# Antibody Fv variants against an RNA polymerase alpha subunit C-terminal domain-containing protein

The target is an RNA polymerase alpha subunit C-terminal domain-containing protein: MEYEDFLDKLSNPARNALEYEGINNFEKLASLRKKELLSIHGIGPKSLPIVIECLNNVGMKLRE

The starting Fv, numbered sequentially along each chain: VH: QVQLVQSGAEVKKPGASVKVSCKAFGYSFANDLVHWVRQAPGQGLEWVGWIAPNGRTTNYAQKFQGRVTMTRDTSISTAYMELSRLRSDDTAVYYCARLLRFIPLKPEPEYWGQGTMVTVSS VL: DIQMTQSPSSVSASVGDRVTIACRASQSVGTGLNWYQQRPGKAPQLLIYAASRLQSGVPSRFSGSGSGTDFTLTINSLQPEDFATYYCQQAYSMTPTFGGGTKLEIK

This is the structural model for those sequences.
């Protein structure tokens, strides 16, 4: 799955928040801990299952 | 050595538009947001907006919605801010900047342009 | 928008003095708070990021503290080059906002 396909699954605020933080590929996304991801303004708890699922689809997971 | 170089000072009449450029030297900001911040004479810093690396996603301060347009041309490492329907209280120095993000994954330097004075007077 | 309130608006001090500057956010910004120094006629320069971390090349006499809504910049043993205007800026949201500034003047 492409990173853009993952972004398309997010709400617009969540998508914009990841782009603002410069998280523009799965490697950078996977470098975040769950608490760091959830601390980003615009990332709500509804985004977390989508992030986990899409990381799993490319053989990755959030740090720690 | 990294440098953000902005276009020269502008004098405009109320109701006109101004377009300020910001060119990167010593690196490409193809992967960076470009922020614009202004400062009226003797006043504080005021964030105007940013444009994302994709050249399409923008975010503007509410007071500038409908009057500001930010664009970029990655092929020449240049960003632009256009402000329309100018009024005298738009008189300010306008800076482009690469600001740090909330989640700095790695320490990164912060860069500011030298500023562009825009004067709006009748 | 997250409003940033900075105090005092100005302070007079002597070389060698200790100065503190306060910044308050209208809502929590966690540790997403930066401090800038601006000398007359120059662009702002980042001093402190993430509330308390010194930017590369910033002297250790500068320190930042706080989290949530209340933040402090401290300058220990003022030097002649420290007389400038200081701004806080929240970097938490996608709409960064600045405090009104604190002008530090030589007495």
């Amino acid at each position: 799955m492409e990173y853009e396909d993952f972004l398309d699954k997010l709400s617009n605020p969540a998508r914009n928040a990841l782009e603002y933080e410069g998280i523009n590929n799965f490697e950078k996304l996977a470098s975040l801990r769950k608490k760091e991801l959830l601390s980003i303004h615009g990332i709500g708890p509804k985004s977390l299952p989508i992030v986990i699922e899409c990381l799993n689809n490319v053989g990755m997971k959030l740090r720690e | 050595q990294v440098q953000l170089v902005q276009s020269g000072a502008e004098v405009k009449k109320p109701g006109a538009s101004v377009k300020v450029s910001c060119k990167a030297f010593g690196y490409s900001f193809a992967n960076d947001l470009v922020h614009w911040v202004r400062q009226a004479p003797g006043q504080g810093l005021e964030w105007v907006g940013w444009i994302a690396p994709n050249g399409r996603t923008t975010n503007y301060a509410q007071k500038f919605q409908g009057r500001v347009t930010m664009t970029r041309d990655t092929s020449i490492s240049t960003a632009y801010m256009e402000l329309s329907r100018l009024r005298s209280d738009d008189t300010a120095v306008y800076y482009c900047a690469r600001l740090l993000r909330f989640i700095p994954l790695k320490p990164e330097p912060e860069y500011w342009g030298q500023g562009t004075m825009v004067t709006v007077s009748s | 928008d997250i409003q940033m309130t900075q105090s005092p608006s100005s302070v007079s001090a002597s070389v060698g003095d200790r100065v503190t500057i306060a910044c308050r956010a209208s809502q929590s910004v966690g540790t997403g708070l930066n401090w800038y120094q601006q000398r007359p006629g120059k662009a702002p320069q980042l001093l402190i990021y993430a509330a308390s971390r010194l930017q590369s090349g910033v002297p250790s006499r500068f320190s930042g503290s706080g989290s949530g809504t209340d933040f402090t910049l401290t300058i220990n043993s003022l030097q002649p080059e420290d007389f400038a205007t200081y701004y806080c800026q929240q970097a938490y949201s996608m709409t960064p906002t600045f405090g009104g500034g604190t002008k530090l003047e030589i007495k």

All structures and outcomes here are computed predictions, and none has been measured.

## CDR-H3 and CDR-L3

Step 1 engineers VH L105V into the starting design, the first incumbent, and is predicted to preserve binding. The shorter valine rests against target K28 just as leucine does, while nearby VH I103 loses its packing against target E21. Either hydrophobic side chain seems adequate at this CDR-H3 position, and the edit is not carried forward.

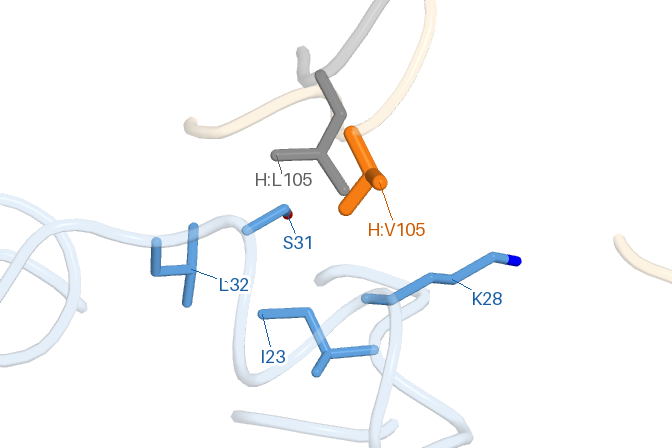
VH L105V beside target K28, S31 and L32, with the old side chain in gray, the new one in orange and target residues in blue. In every panel, a dashed line is a polar contact in that particular model; the text follows the consensus of the predictions, so the two can differ.

After VH R101K in step 2, the modelled interface is plausibly as stable as before. Lysine keeps arginine's contacts with target E21 and G22. Both side chains are long and positively charged, which may make them interchangeable beside a glutamate. The incumbent keeps its arginine.

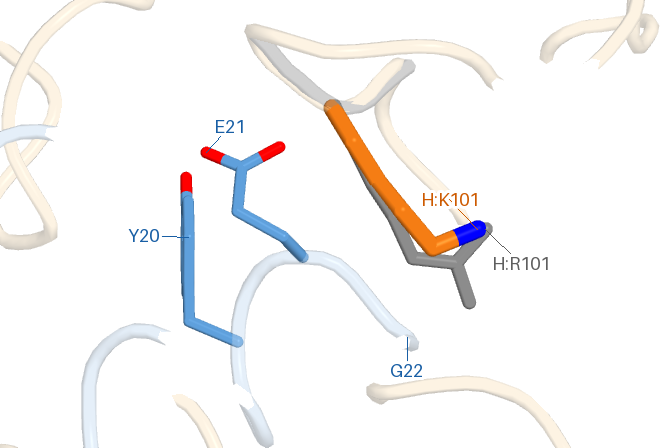
VH R101K with target Y20, E21 and G22.

Step 3 combines VH R101N, VH I103H and VL M94F, and if tested, this variant is expected to come out behind the incumbent. Before the edits, VH R101 lies against target E21 and G22, VH I103 contacts target E21 and I40, and VL M94 in CDR-L3 covers target N16, A17 and Y20. The variant cannot be placed reliably on the target, so its contacts are unknown and no single edit can be blamed. All three are dropped.

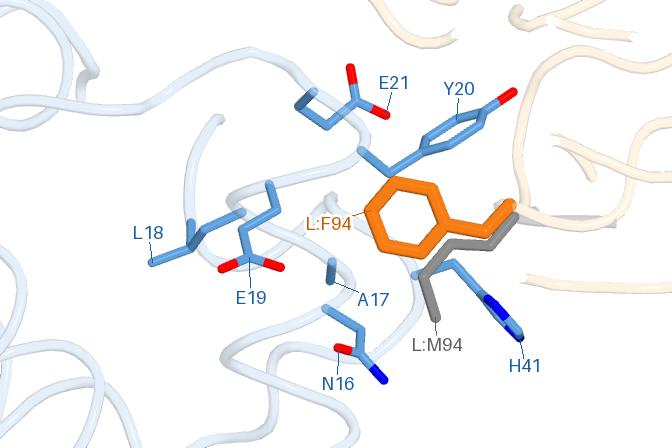
VL M94F, laid onto the earlier design's pose, near target N16, A17 and Y20.

## Positions facing the target helix around Y20

For the VH W50L variant in step 4, we'd expect weaker binding than the incumbent's. This CDR-H2 tryptophan sits against target Y20, and with leucine no dependable binding geometry emerges. Leucine is still hydrophobic, but it may offer the tyrosine too little flat surface. Tryptophan stays.

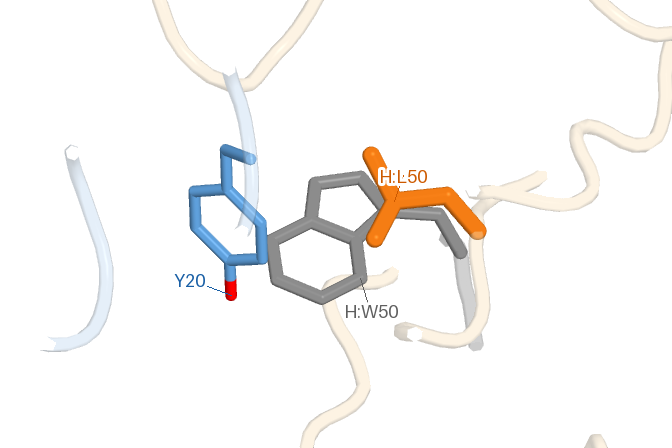
VH W50L next to target Y20.

Engineered into the incumbent in step 5, VL M94S is predicted to tighten binding greatly. Serine keeps methionine's contacts with target N16 and Y20 and gives up target A17. The gains lie elsewhere: VH W50 now also reaches target N16 and E19, and VH R56 forms a salt bridge with target E4. The smaller side chain may let the target helix settle closer to CDR-H2. This variant becomes the incumbent.

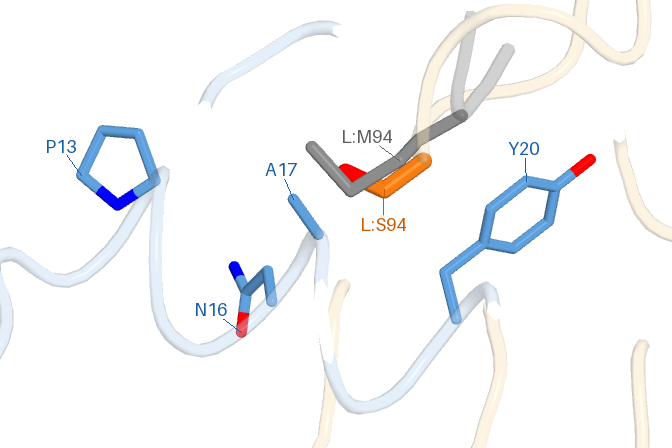
VL M94S among target P13, N16, A17 and Y20.

With VH R101P in step 6, the modelled interface is plausibly more stable. In the current incumbent, the arginine touches target Y20 and E21 and donates a hydrogen bond to the E21 backbone. Proline keeps both packing contacts without that bond. Its ring restricts the backbone, which may hold CDR-H3 in a suitable shape and more than repay the lost bond. The edit is carried forward.

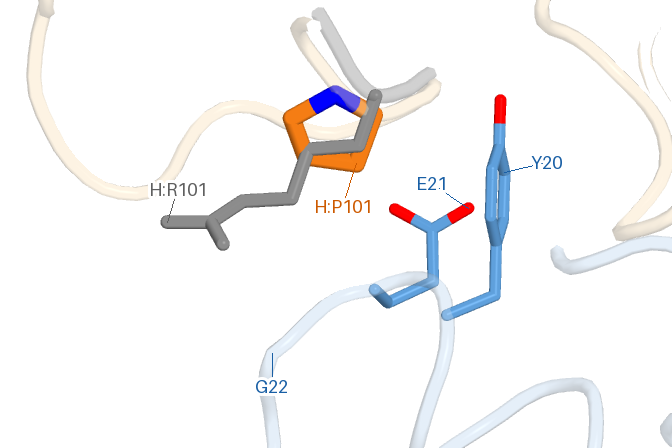
VH R101P facing target Y20, E21 and G22.

If VH W50I, step 7, is tested, it is predicted to come out far behind the incumbent. The tryptophan by now spans target N16, E19 and Y20, whereas the isoleucine variant has no trustworthy placement. As with leucine, a compact aliphatic group probably cannot cover the same stretch of helix. The edit is discarded.

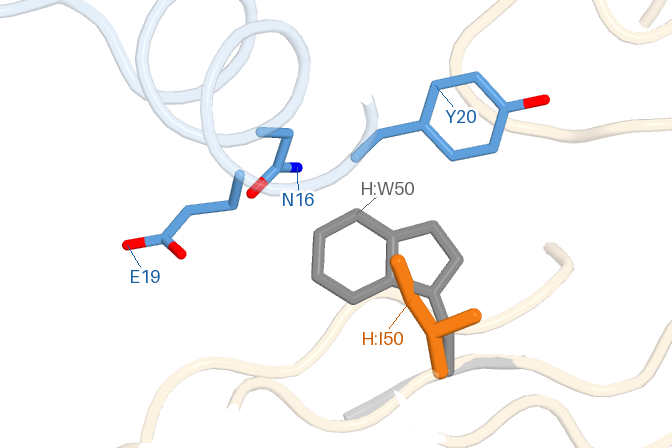
VH W50I, superimposed on the earlier design's pose, with target N16, E19 and Y20.

## CDR-L3 at target H41

For VL Y92P in step 8, we'd expect binding to be much weaker than the incumbent's. Proline still touches target H41, a loop residue, and VL S93 gains a backbone hydrogen bond to target Y20. Across the interface, however, VH A52 leaves target E19, VH T57 loses its hydrogen bond to target R15, and VH P101 leaves target Y20. Proline here may reshape CDR-L3 and shift the target away from VH. The incumbent is unchanged.

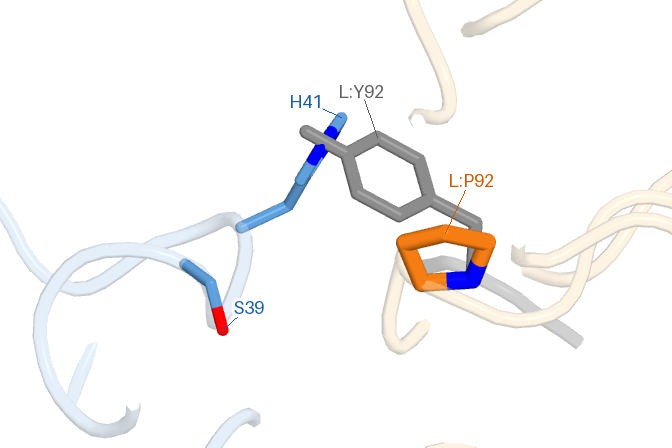
VL Y92P beside target S39 and H41.

## VH contacts along target N16 to E21

Introduced in step 9, VH P101M is predicted to loosen binding sharply. Proline fits against target Y20 and E21, but the methionine variant's position is too uncertain to assign contacts. Methionine has neither proline's rigidity nor the positive charge of arginine and lysine, which could explain its poor showing beside target E21. Proline is retained.

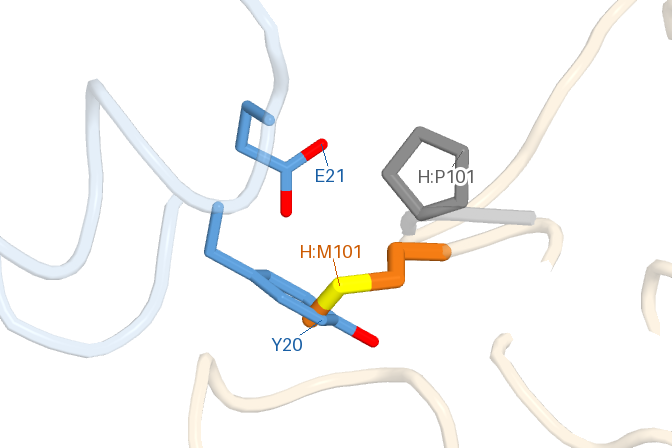
VH P101M, laid onto the earlier design's pose, near target Y20 and E21.

After VH W50H in step 10, the computed interface is plausibly far less stable. No reliable arrangement replaces tryptophan's contacts with target N16, E19 and Y20. Histidine is aromatic, but smaller and more polar. Taken with leucine and isoleucine, it suggests that the site depends on the breadth of the two-ring indole, which the incumbent keeps.

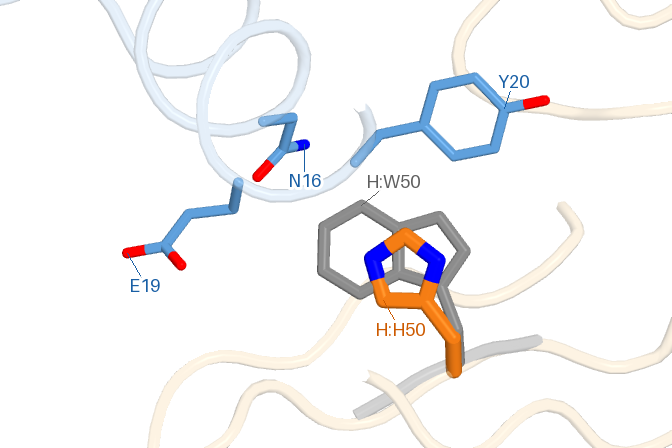
VH W50H, overlaid on the earlier design's pose, with target N16, E19 and Y20.

## The surface shared by CDR-H2, CDR-H3 and CDR-L3

Step 11 combines VH N54G, VH I103L and VL S93T, and in a test this variant is expected to finish ahead of the incumbent. Glycine at VH 54 gives up a hydrogen bond to target E19 and makes no lasting contact, and VH L33 also loses touch with that glutamate. Leucine at VH 103 keeps the backbone hydrogen bond to target E21 and the packing against target I40, and adds target E36. Threonine at VL 93 meets target H41 as serine does.

The leucine's added reach or the glycine's backbone freedom could each help, but their effects cannot be separated. All three edits enter the incumbent.

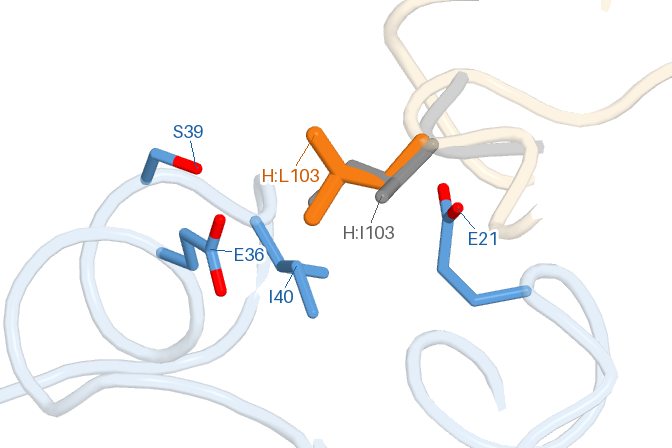
VH I103L among target E21, E36, S39 and I40.

For the VL P96F variant in step 12, we'd expect far weaker binding than the incumbent's. Both residues contact target Y20, but with phenylalanine, VH H35 no longer reaches that tyrosine and VH T57 loses its hydrogen bond to target R15. The larger ring may crowd the space that the tyrosine occupies between VH and VL, or the loop may need proline for its shape. The edit is dropped.

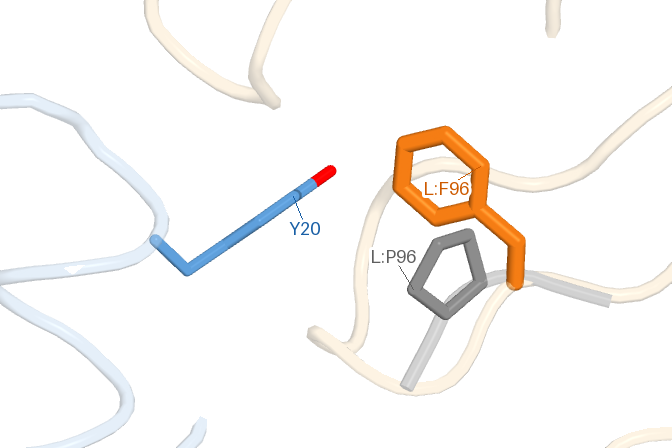
VL P96F next to target Y20.

Engineered together in step 13, VH P101N, VH F102W and VL S94D are predicted to loosen binding. Each position keeps its contacts and adds more. The asparagine hydrogen-bonds to the backbone of target E21, the tryptophan reaches target S39 and I40, and the aspartate hydrogen-bonds to the backbone of target A17. These gains do not explain the decline. Losing proline's rigidity or partly burying a charge might outweigh them, though neither is isolated here. The incumbent stands.

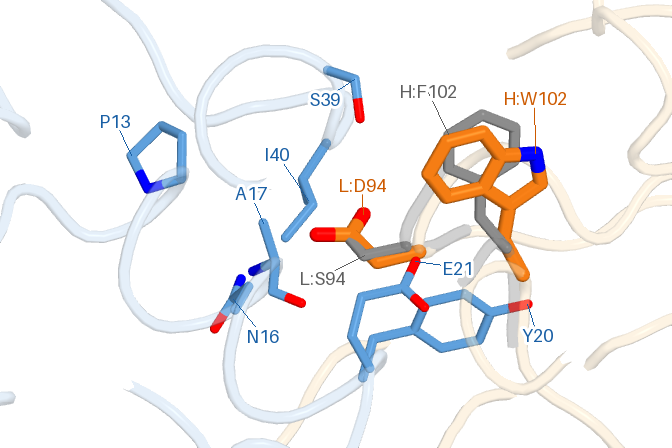
VH F102W and VL S94D with target N16, A17, Y20, E21, S39 and I40.

Following VH L103H in step 14, the predicted interface is plausibly as stable as before. Histidine keeps the backbone hydrogen bond to target E21 and the contact with target I40, and trades packing against target E36 for E21. VH L33 picks up target E19 and VH N59 picks up target N16, while VH F102 loses its backbone bond to target E21. The changes appear to cancel, and leucine remains.

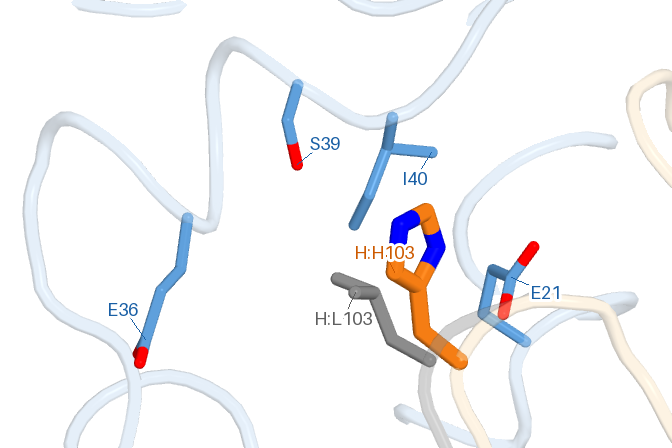
VH L103H near target E21, E36, S39 and I40.

## The interface rim and the CDR-L3 backbone

If VH P53G, step 15, is tested, it is expected to come out level with the incumbent. The proline only grazes target E19 and N24, and glycine makes no consistent contact. There seems to be little to lose at this edge of CDR-H2, and the edit is not adopted.

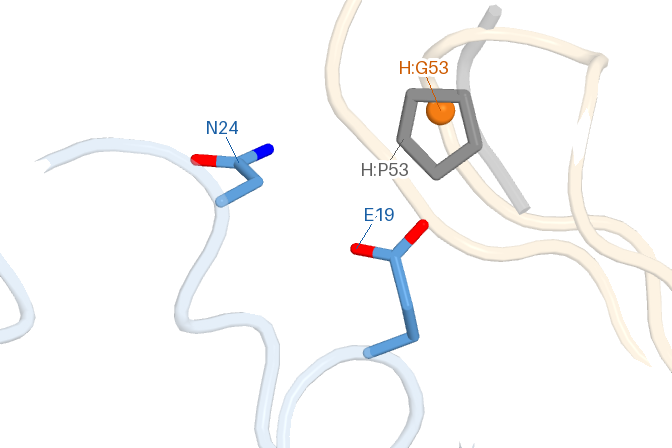
VH P53G with target E19 and N24.

For VL A91S in step 16, we'd expect binding on par with the incumbent's. Both residues hydrogen-bond to target Y20 through their backbone, which probably explains why adding a side-chain hydroxyl makes little difference. Alanine stays.

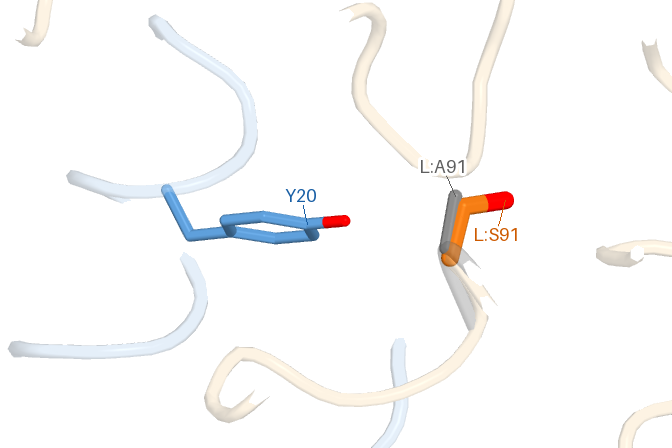
VL A91S beside target Y20.

Placed in the incumbent in step 17, VH L105D is predicted to preserve binding. Leucine now only brushes target K28, S31 and L32. Aspartate makes no persistent contact, so it forms no steady salt bridge with the nearby lysine. Together with the valine in step 1, this points to a tolerant peripheral position. The edit is not kept.

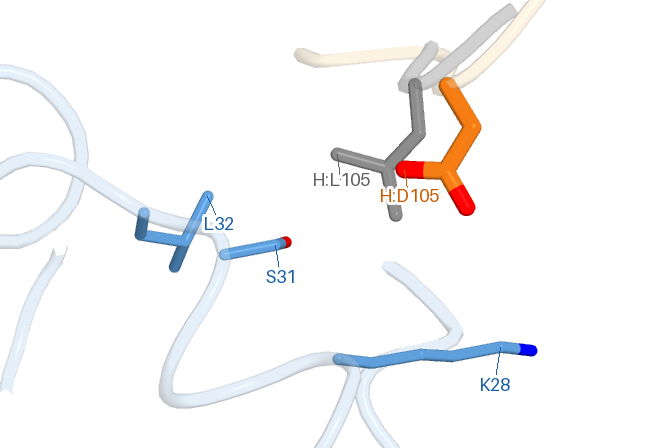
VH L105D near target K28, S31 and L32.

## The whole interface

The best design overall is the incumbent from step 11, which carries VH N54G, R101P and I103L with VL S93T and M94S. It is predicted to bind far better than the starting design, and its interface is modelled with confidence.

Its sequence: VH: QVQLVQSGAEVKKPGASVKVSCKAFGYSFANDLVHWVRQAPGQGLEWVGWIAPGGRTTNYAQKFQGRVTMTRDTSISTAYMELSRLRSDDTAVYYCARLLPFLPLKPEPEYWGQGTMVTVSS VL: DIQMTQSPSSVSASVGDRVTIACRASQSVGTGLNWYQQRPGKAPQLLIYAASRLQSGVPSRFSGSGSGTDFTLTINSLQPEDFATYYCQQAYTSTPTFGGGTKLEIK

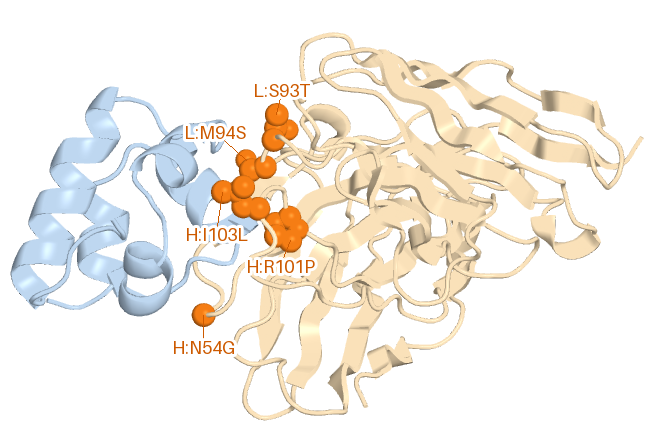
The final complex, with the target in pale blue, the Fv in pale orange and side chains that differ from the start as orange spheres.

The predictions favor a binder that encloses target Y20 with both chains, using VH L33, H35, W50 and P101 together with VL S94, VL P96 and the backbone of VL A91. Within this group, they favor a broad tryptophan at VH 50, a small serine over methionine at VL 94, and proline at both VH 101 and VL 96.

Around that center, the backbones of VH F102 and L103 hydrogen-bond to target E21, and either leucine or histidine at VH 103 can lie against target I40. CDR-H2 supplies polar contacts, with VH R56 pairing with target E4 and VH T57 bonding to target R15 and E19, although neither position is varied here. VL Y92 and T93 meet target H41. VH 53, VH 105 and VL 91 tolerate the replacements tried, without benefit.

The predictions argue against smaller side chains at VH 50, methionine at VH 101, proline at VL 92 and phenylalanine at VL 96. They also caution against judging an edit by its own contacts, since these can persist or multiply while predicted binding falls. What they favor is a set of side chains that lets VH and VL sit against the target helix together.